User: The target is a nuclear transport factor 2 family protein from Rhabdothermincola.

Target sequence: MSGPDALARRAAQRYVDAVNDADGERLLALFDEHATLLHPTGRYEGHASIRRFYEEIVFAGRARLRPGRLVAEDRTAMLEFFATSPLADADAAPLRTLDVFTVDGNGAITELVVYYL

Starting nanobody, numbered sequentially along the chain: QVQLQESGGGLVQAGGSLRLSCAASGRTSSIFSMGWFRQAPGKEREFVATINGFVGRTYYTDSVKGRFTISRDNAKNTVYLQMNSLKPDDTAVYYCAATKIFAFGIRNDDLYDYWGQGTQVTVSS

Backbone model:
């Protein structure tokens, strides 16, 4: 069995893939049913709230994530993203973020904290 | 719903300054960006400036860079457009707009969900 930092790293990588595929069902399956998303716009608890956030904002905004540095220790992964959208003008600045993933013993995301630069 | 109310328009001589305000009310917690568009008589509405409400990034059309400054007071849900060194070509109705779309630097007015009624800015020679 991989160590707990490997579970957190894998969850972060799968998250990027699900967002870039605009696959809301696969994305939501990465989260524990009671998971919390902490975002500057609010606290989103549980699958229904998290689904609404991604469908209404991220997928509607057509986010495309380019992963940056990924560091994992214990059940925590920290991953930089450089996000763009085809809806913005070509000279729009990428959204630079740091996402902090916490996973449980099965690798399910229990908390995701989003920071913007 | 979100309601937007502009103020601060008026008549000013070239070289002068004006400060526009846009107060947002209603379900404002879901707004990611607010901005300003303008429409001169006989022309299409054009992008002026936009600001993201929680990280404060700003974007400007080229013709106003260095002269206009967009800012936001999050406590008041109000966005300002400080317009300096005004030119007759800046004469237009200025509209406040807001979008829920998760992206920086949106210039396409079709992607803005909420609009004010506009405020007239007239710059005389």
């Amino acid at each position: 069995m991989s160590g707990p930092d490997a579970l957190a790293r894998r969850a972060a990588q799968r998250y990027v893939d699900a967002v870039n595929d605009a696959d809301g069902e696969r994305l939501l399956a990465l989260f524990d049913e009671h998971a919390t998303l902490l975002h500057p716009t609010g606290r989103y608890e549980g699958h229904a709230s998290i689904r609404r956030f991604y469908e209404e904002i991220v997928f509607a905004g057509r986010a495309r994530l380019r992963p940056g540095r990924l560091v994992a220790e214990d059940r925590t992964a920290m991953l930089e993203f450089f996000a763009t959208s085809p809806l913005a003008d070509a000279d729009a600045a990428p959204l630079r973020t740091l996402d902090v993933f916490t996973v449980d013993g099965n690798g399910a995301i229990t908390e995701l904290v989003v920071y913007y630069l | 719903q979100v309601q937007l109310q502009e103020s601060g328009g008026g008549l000013v001589q070239a070289g002068g300054s004006l400060r526009l305000s846009c107060a947002a009310s209603g379900r404002t917690s879901s707004i990611f960006s607010m901005g300003w568009f303008r429409q001169a008589p006989g022309k299409e509405r054009e992008f002026v400036a936009t600001i993201n409400g929680f990280v404060g990034r700003t974007y400007y059309t080229d013709s106003v860079k260095g002269r206009f400054t967009i800012s936001r007071d999050n406590a008041k849900n109000t966005v300002y457009l400080q317009m300096n060194s005004l030119k007759p070509d800046d004469t237009a109705v200025y509209y406040c707009a807001a979008t829920k779309i998760f992206a920086f630097g949106i210039r396409n007015d079709d992607l803005y969900d909420y609009w004010g009624q506009g405020t007239q800015v007239t710059v005389s020679s």

Expert: All structures and outcomes here are computed rather than measured, with each effect drawn from comparing predicted interfaces.

User: What does G105F do in the binder's CDR3?

Expert: It makes the design less likely to bind, by the model. G105 only grazes the target's D89 and A92, and with phenylalanine there is no reliable pose. The ring may not fit, or the loop may need glycine's flexibility.

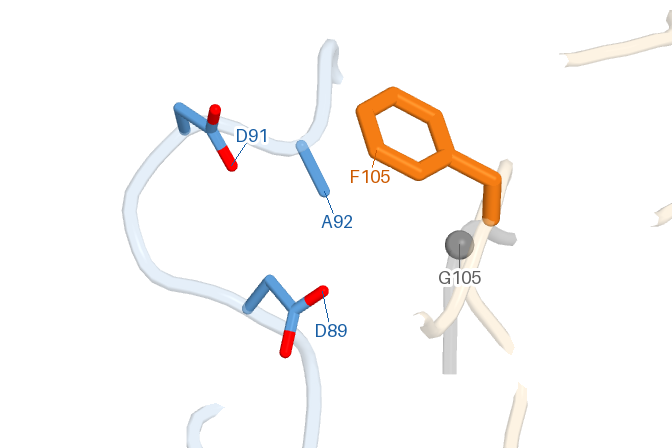
G105F near the target's D89, D91 and A92, with the old side chain gray, the new one orange and target residues blue. Dashes in these pictures mark polar contacts in a single prediction; the text counts only contacts that most of the models share.

User: What about F54Y in CDR2 with L111F in CDR3?

Expert: This variant is also less likely to bind, by the model. Originally, F54 rests against the target's H39, T41 and Y116, and L111 against its L87. Both side chains grow, and the complex becomes uncertain. Crowding is plausible at either site.

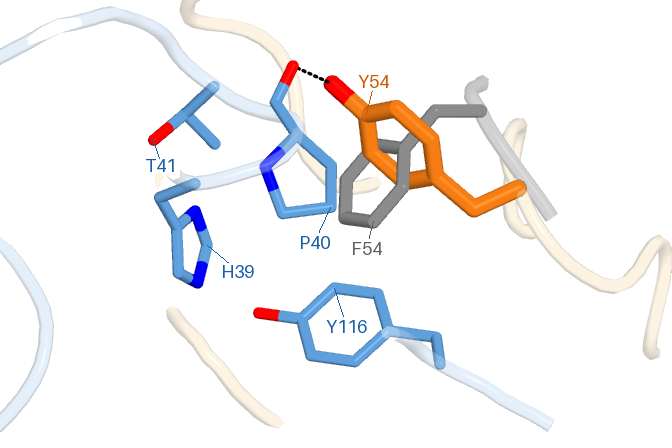
F54Y beside the target's H39, P40, T41 and Y116.

User: And V55T in CDR2 with F102A in CDR3?

Expert: The model rates this variant far more likely to bind, and it becomes the best design so far. V55 touches the target's Y116, while T55 reaches L117 too. F102 lies against the target's I57, L95 and Y116; A102 keeps only I57 but adds a backbone-to-backbone hydrogen bond with it.

The pose shifts. The binder's F32 meets the target's Y116 and its Y59 hydrogen-bonds to the target's D89, while its I101 leaves the target's L87. Removing the ring may let the backbone approach more closely, though neither substitution is tested alone.

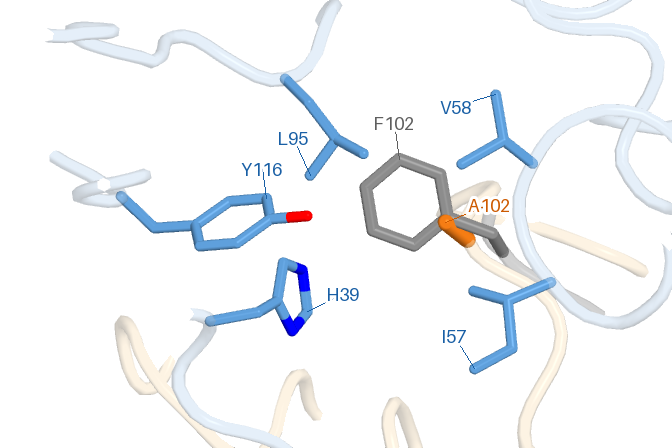
F102A among the target's H39, I57, V58, L95 and Y116.

User: With those kept, how do F54Y and R57Q in CDR2 fare?

Expert: The variant is less likely to bind than the best design so far, by the model. F54 now covers the target's P40, T41 and Y116, but tyrosine holds only P40. R57 hydrogen-bonds to the backbone of the target's A93 and P94, and glutamine keeps only the A93 bond. The binder's F32 gains the target's H39, apparently too little to compensate.

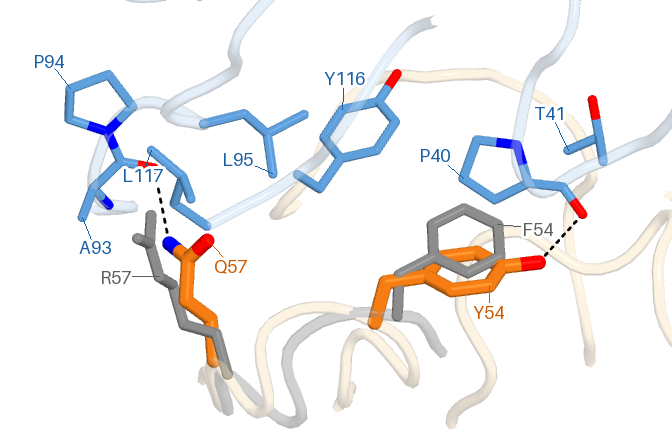
F54Y and R57Q with the target's P40, T41, A93, P94, L95, Y116 and L117.

User: What happens with T55K and, in CDR3, F104V?

Expert: Binding becomes far less likely, by the model. K55 keeps the target's L117 but loses Y116, while V104 touches the target's L95 as phenylalanine does. The binder's Y59 gives up the target's D89 and D91 for a hydrogen bond to the A93 backbone. Those losses may explain the drop, but either substitution could cause it.

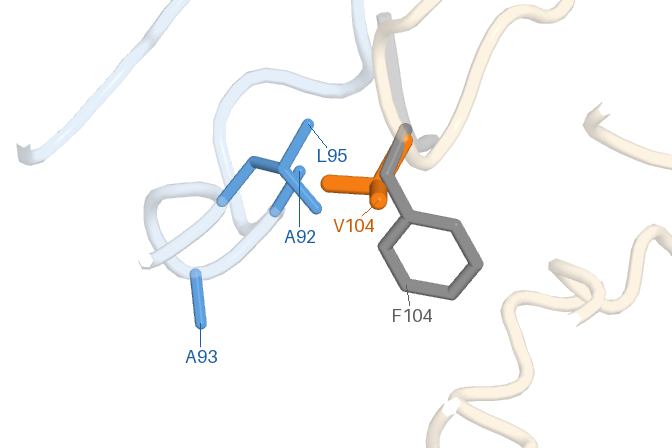
F104V near the target's A92, A93 and L95.

User: What about F32Y alone, in CDR1?

Expert: By the model, it is far less likely to bind. F32 sits against the target's L95 and Y116, and tyrosine leaves no dependable pose. The only addition is a hydroxyl, which suggests this spot lacks room or a partner for a polar group.

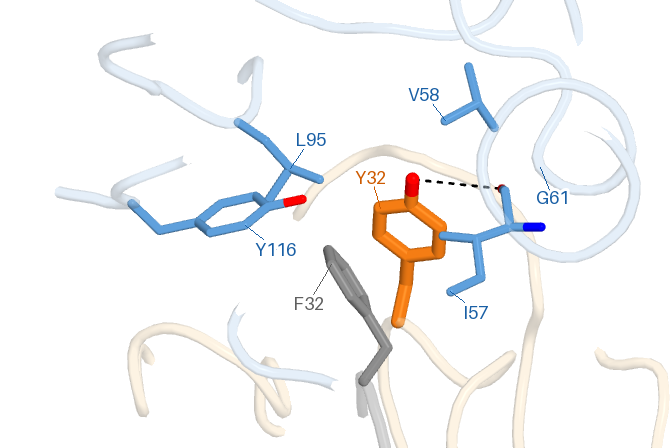
F32Y with the target's I57, V58, G61, L95 and Y116.

User: And F32R with G105D?

Expert: This pair is far less likely to bind as well, by the model, and cannot be placed with confidence. Arginine brings a charge to F32's largely nonpolar contact. G105 now forms a backbone hydrogen bond with the target's D89, which could repel an aspartate.

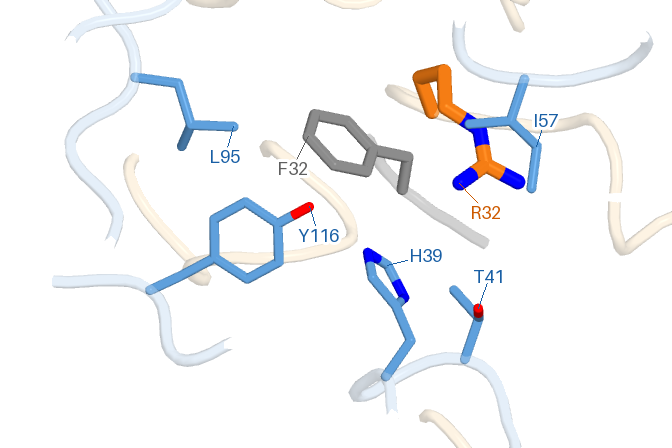
F32R with the target's H39, T41, I57, L95 and Y116.

User: How about F54P with I106G in CDR3?

Expert: The model finds binding far less likely. Proline removes the ring covering the target's P40, T41 and Y116, while I106 only brushes its L87 and A88. No clear pose emerges, perhaps because proline constrains one loop while glycine loosens another.

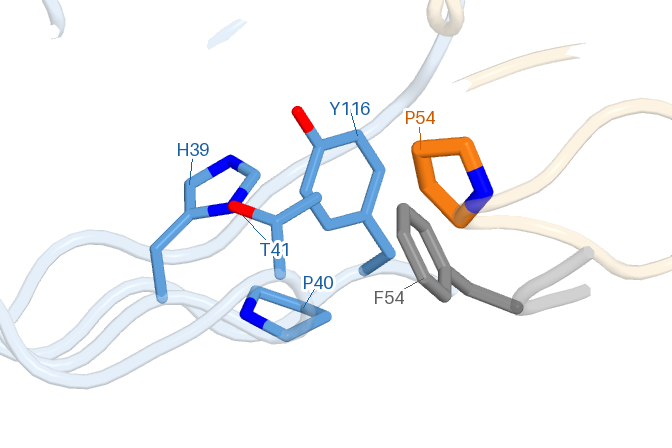
F54P beside the target's H39, P40, T41 and Y116.

User: What do F54Q and A102V do?

Expert: They make the design far less likely to bind, by the model. Q54 keeps the target's P40 and Y116 but loses T41. V102 touches the target's I57 and gains Y116, yet the backbone hydrogen bond with I57 disappears. That fits the idea that a larger side chain holds the backbone away, although Q54 may contribute.

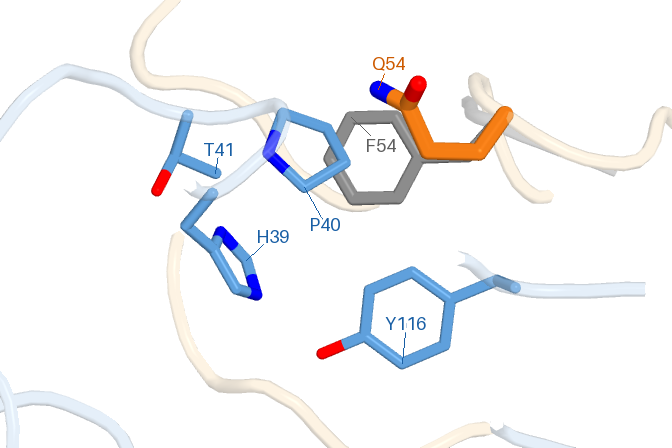
F54Q beside the target's H39, P40, T41 and Y116.

User: And T99S in CDR3?

Expert: It is far less likely to bind, by the model, with no trustworthy pose. T99 has no consistent contact with the target, so contacts do not explain this. Its methyl group may help support the loop.

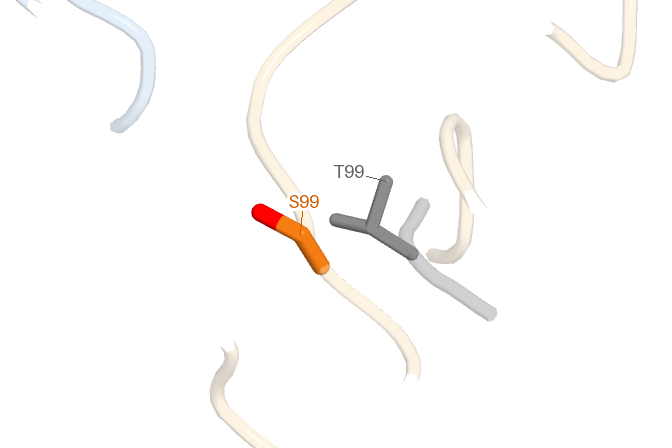
T99S, with no target residue close enough to be drawn.

User: What about I101T and G105L, both in CDR3?

Expert: By the model, this variant is far less likely to bind, and its placement is unresolved. I101 leans on the target's A60, and threonine is smaller and more polar. Leucine adds bulk where G105 bonds to the backbone of the target's D89. Either could be disruptive.

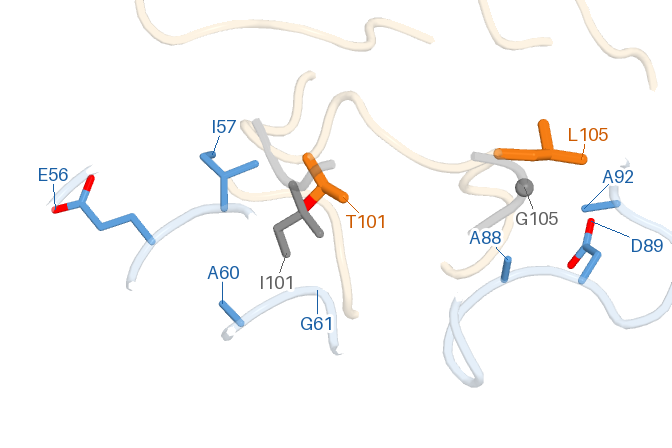
I101T and G105L with the target's E56, I57, A60, G61, A88, D89 and A92.

User: How do F32M and R57I fare?

Expert: The pair is more likely to bind, by the model, and becomes the best design so far. M32 keeps the target's Y116 and trades L95 for T41. The binder's I57 still touches the target's A93 but lacks both of arginine's hydrogen bonds, so these appear dispensable.

The target's D91 gains a hydrogen bond from the binder's Y59 and a salt bridge from its K65, while G105 loses its bond to the target's D89. Flexible, nonpolar methionine may settle well here, but the credit cannot be divided.

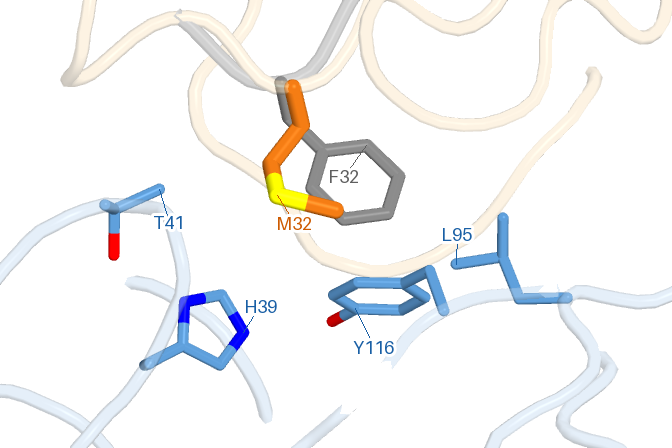
F32M with the target's H39, T41, L95 and Y116.

User: From that design, what about T55I with K100S in CDR3?

Expert: Binding is far less likely, by the model, and no convincing pose remains. T55 fits against the target's Y116 and L117, where isoleucine may be too bulky. K100 forms a salt bridge with the target's E56 and touches its I57, and serine lacks both the charge and the reach.

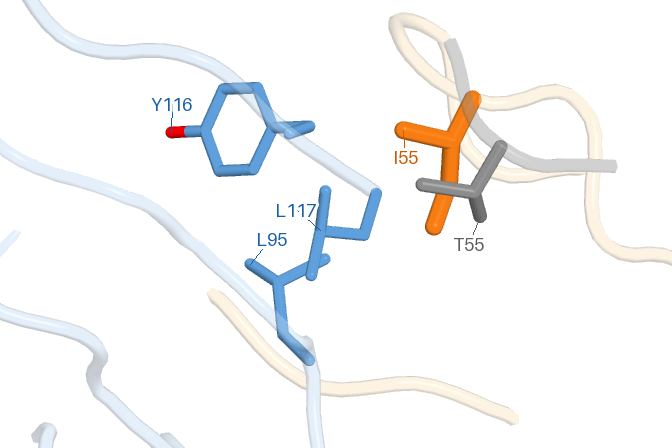
T55I near the target's L95, Y116 and L117.

User: And I101L alone?

Expert: The model makes it more likely to bind, so it is now the best design so far. Isoleucine touches the target's A60, and leucine reaches G61 as well. Branching farther from the backbone may suit this helical surface of small residues.

Nearby, the binder's F104 gains the target's A92, I106 gains A88, and G105 regains its backbone bond with D89. The design improves despite losing M32's contact with the target's T41 and both new bonds to its D91.

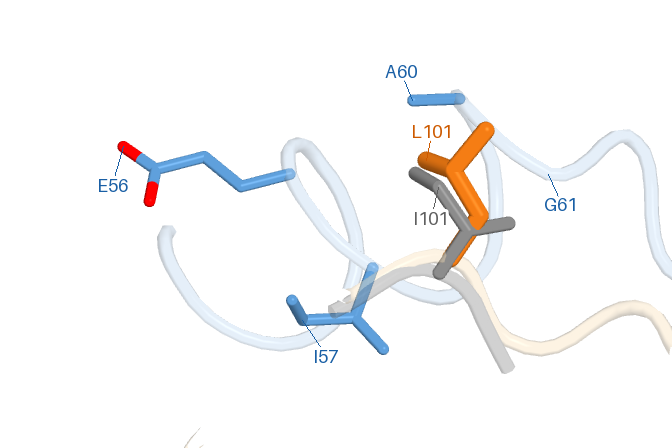
I101L against the target's E56, I57, A60 and G61.

User: Keeping L101, what does A103G do in CDR3?

Expert: It leaves the design far less likely to bind, by the model, without a credible pose. A103 only skims the target's G61, S85 and L95, so contacts say little. Glycine may make the loop too flexible.

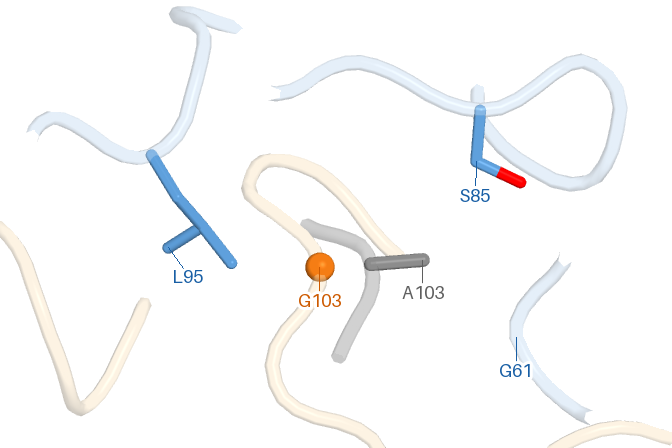
A103G laid onto the earlier design's pose, near the target's G61, S85 and L95.

User: What about M32Q?

Expert: That variant is far less likely to bind, by the model. M32 rests on the target's Y116, and glutamine yields no settled pose. It is similar in size but polar, which, alongside the tyrosine result, suggests this position needs a nonpolar side chain.

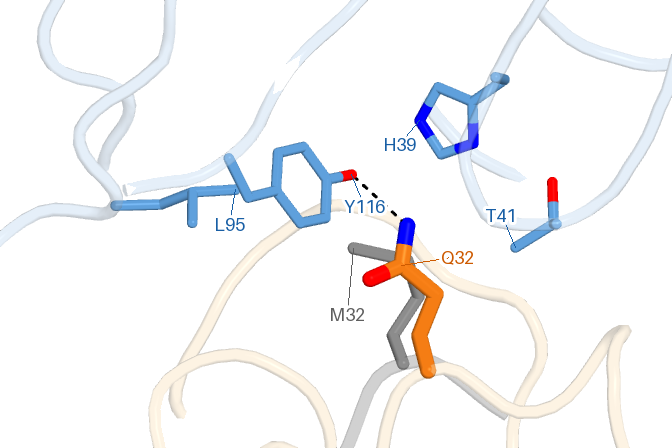
M32Q with the target's H39, T41, L95 and Y116.

User: And S29M in CDR1 with L111N?

Expert: By the model, binding is far less likely, and the pose is uncertain. S29 is only in marginal contact with the target's P40 and T41, where methionine might crowd. Asparagine makes position 111's hydrophobic contact with the target's L87 polar. Their effects cannot be separated.

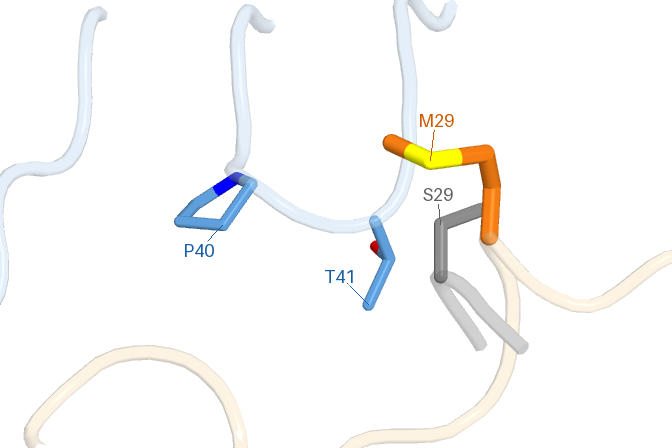
S29M near the target's P40 and T41.

User: Which design is best overall?

Expert: The one carrying F32M, V55T, R57I, I101L and F102A. By the model, it is far more likely to bind than the starting design, and its interface is confidently predicted.

Final sequence: QVQLQESGGGLVQAGGSLRLSCAASGRTSSIMSMGWFRQAPGKEREFVATINGFTGITYYTDSVKGRFTISRDNAKNTVYLQMNSLKPDDTAVYYCAATKLAAFGIRNDDLYDYWGQGTQVTVSS

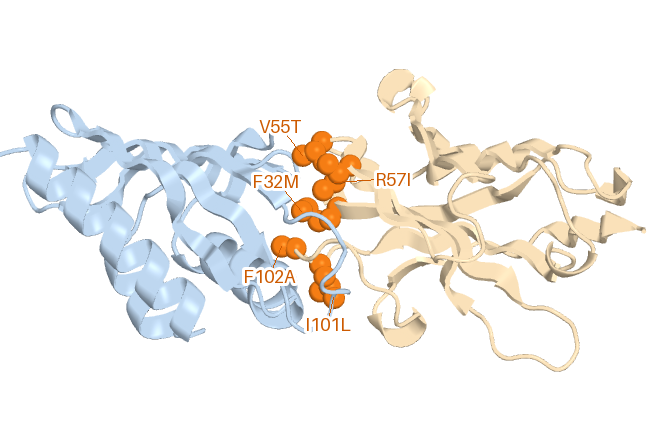
The final complex, with the target pale blue, the binder pale orange and side chains that differ from the start as orange spheres.

User: What does this target want from a binder?

Expert: The predictions favor mostly nonpolar cover around the target's Y116: methionine or phenylalanine at binder position 32, phenylalanine at 54 and a compact threonine at 55. Along the target's helix, they favor K100 against I57, leucine at 101 over A60 and G61, and a small alanine at 102, whose backbone bonds to I57.

The target's D89 takes a hydrogen bond from the binder's Y59, a backbone bond from G105 and a salt bridge from R107. Around it, the binder's hydrophobic F104, I106 and L111 cover the target's A92 and L95, A88, and L87, respectively.

The predictions argue against polar residues at binder position 32, bulk at 105, and trimming T99 or A103, despite their sparse contacts. Replacing F54 or L111, or enlarging residues 55 or 102, also looks unfavorable, though that evidence comes only from paired substitutions.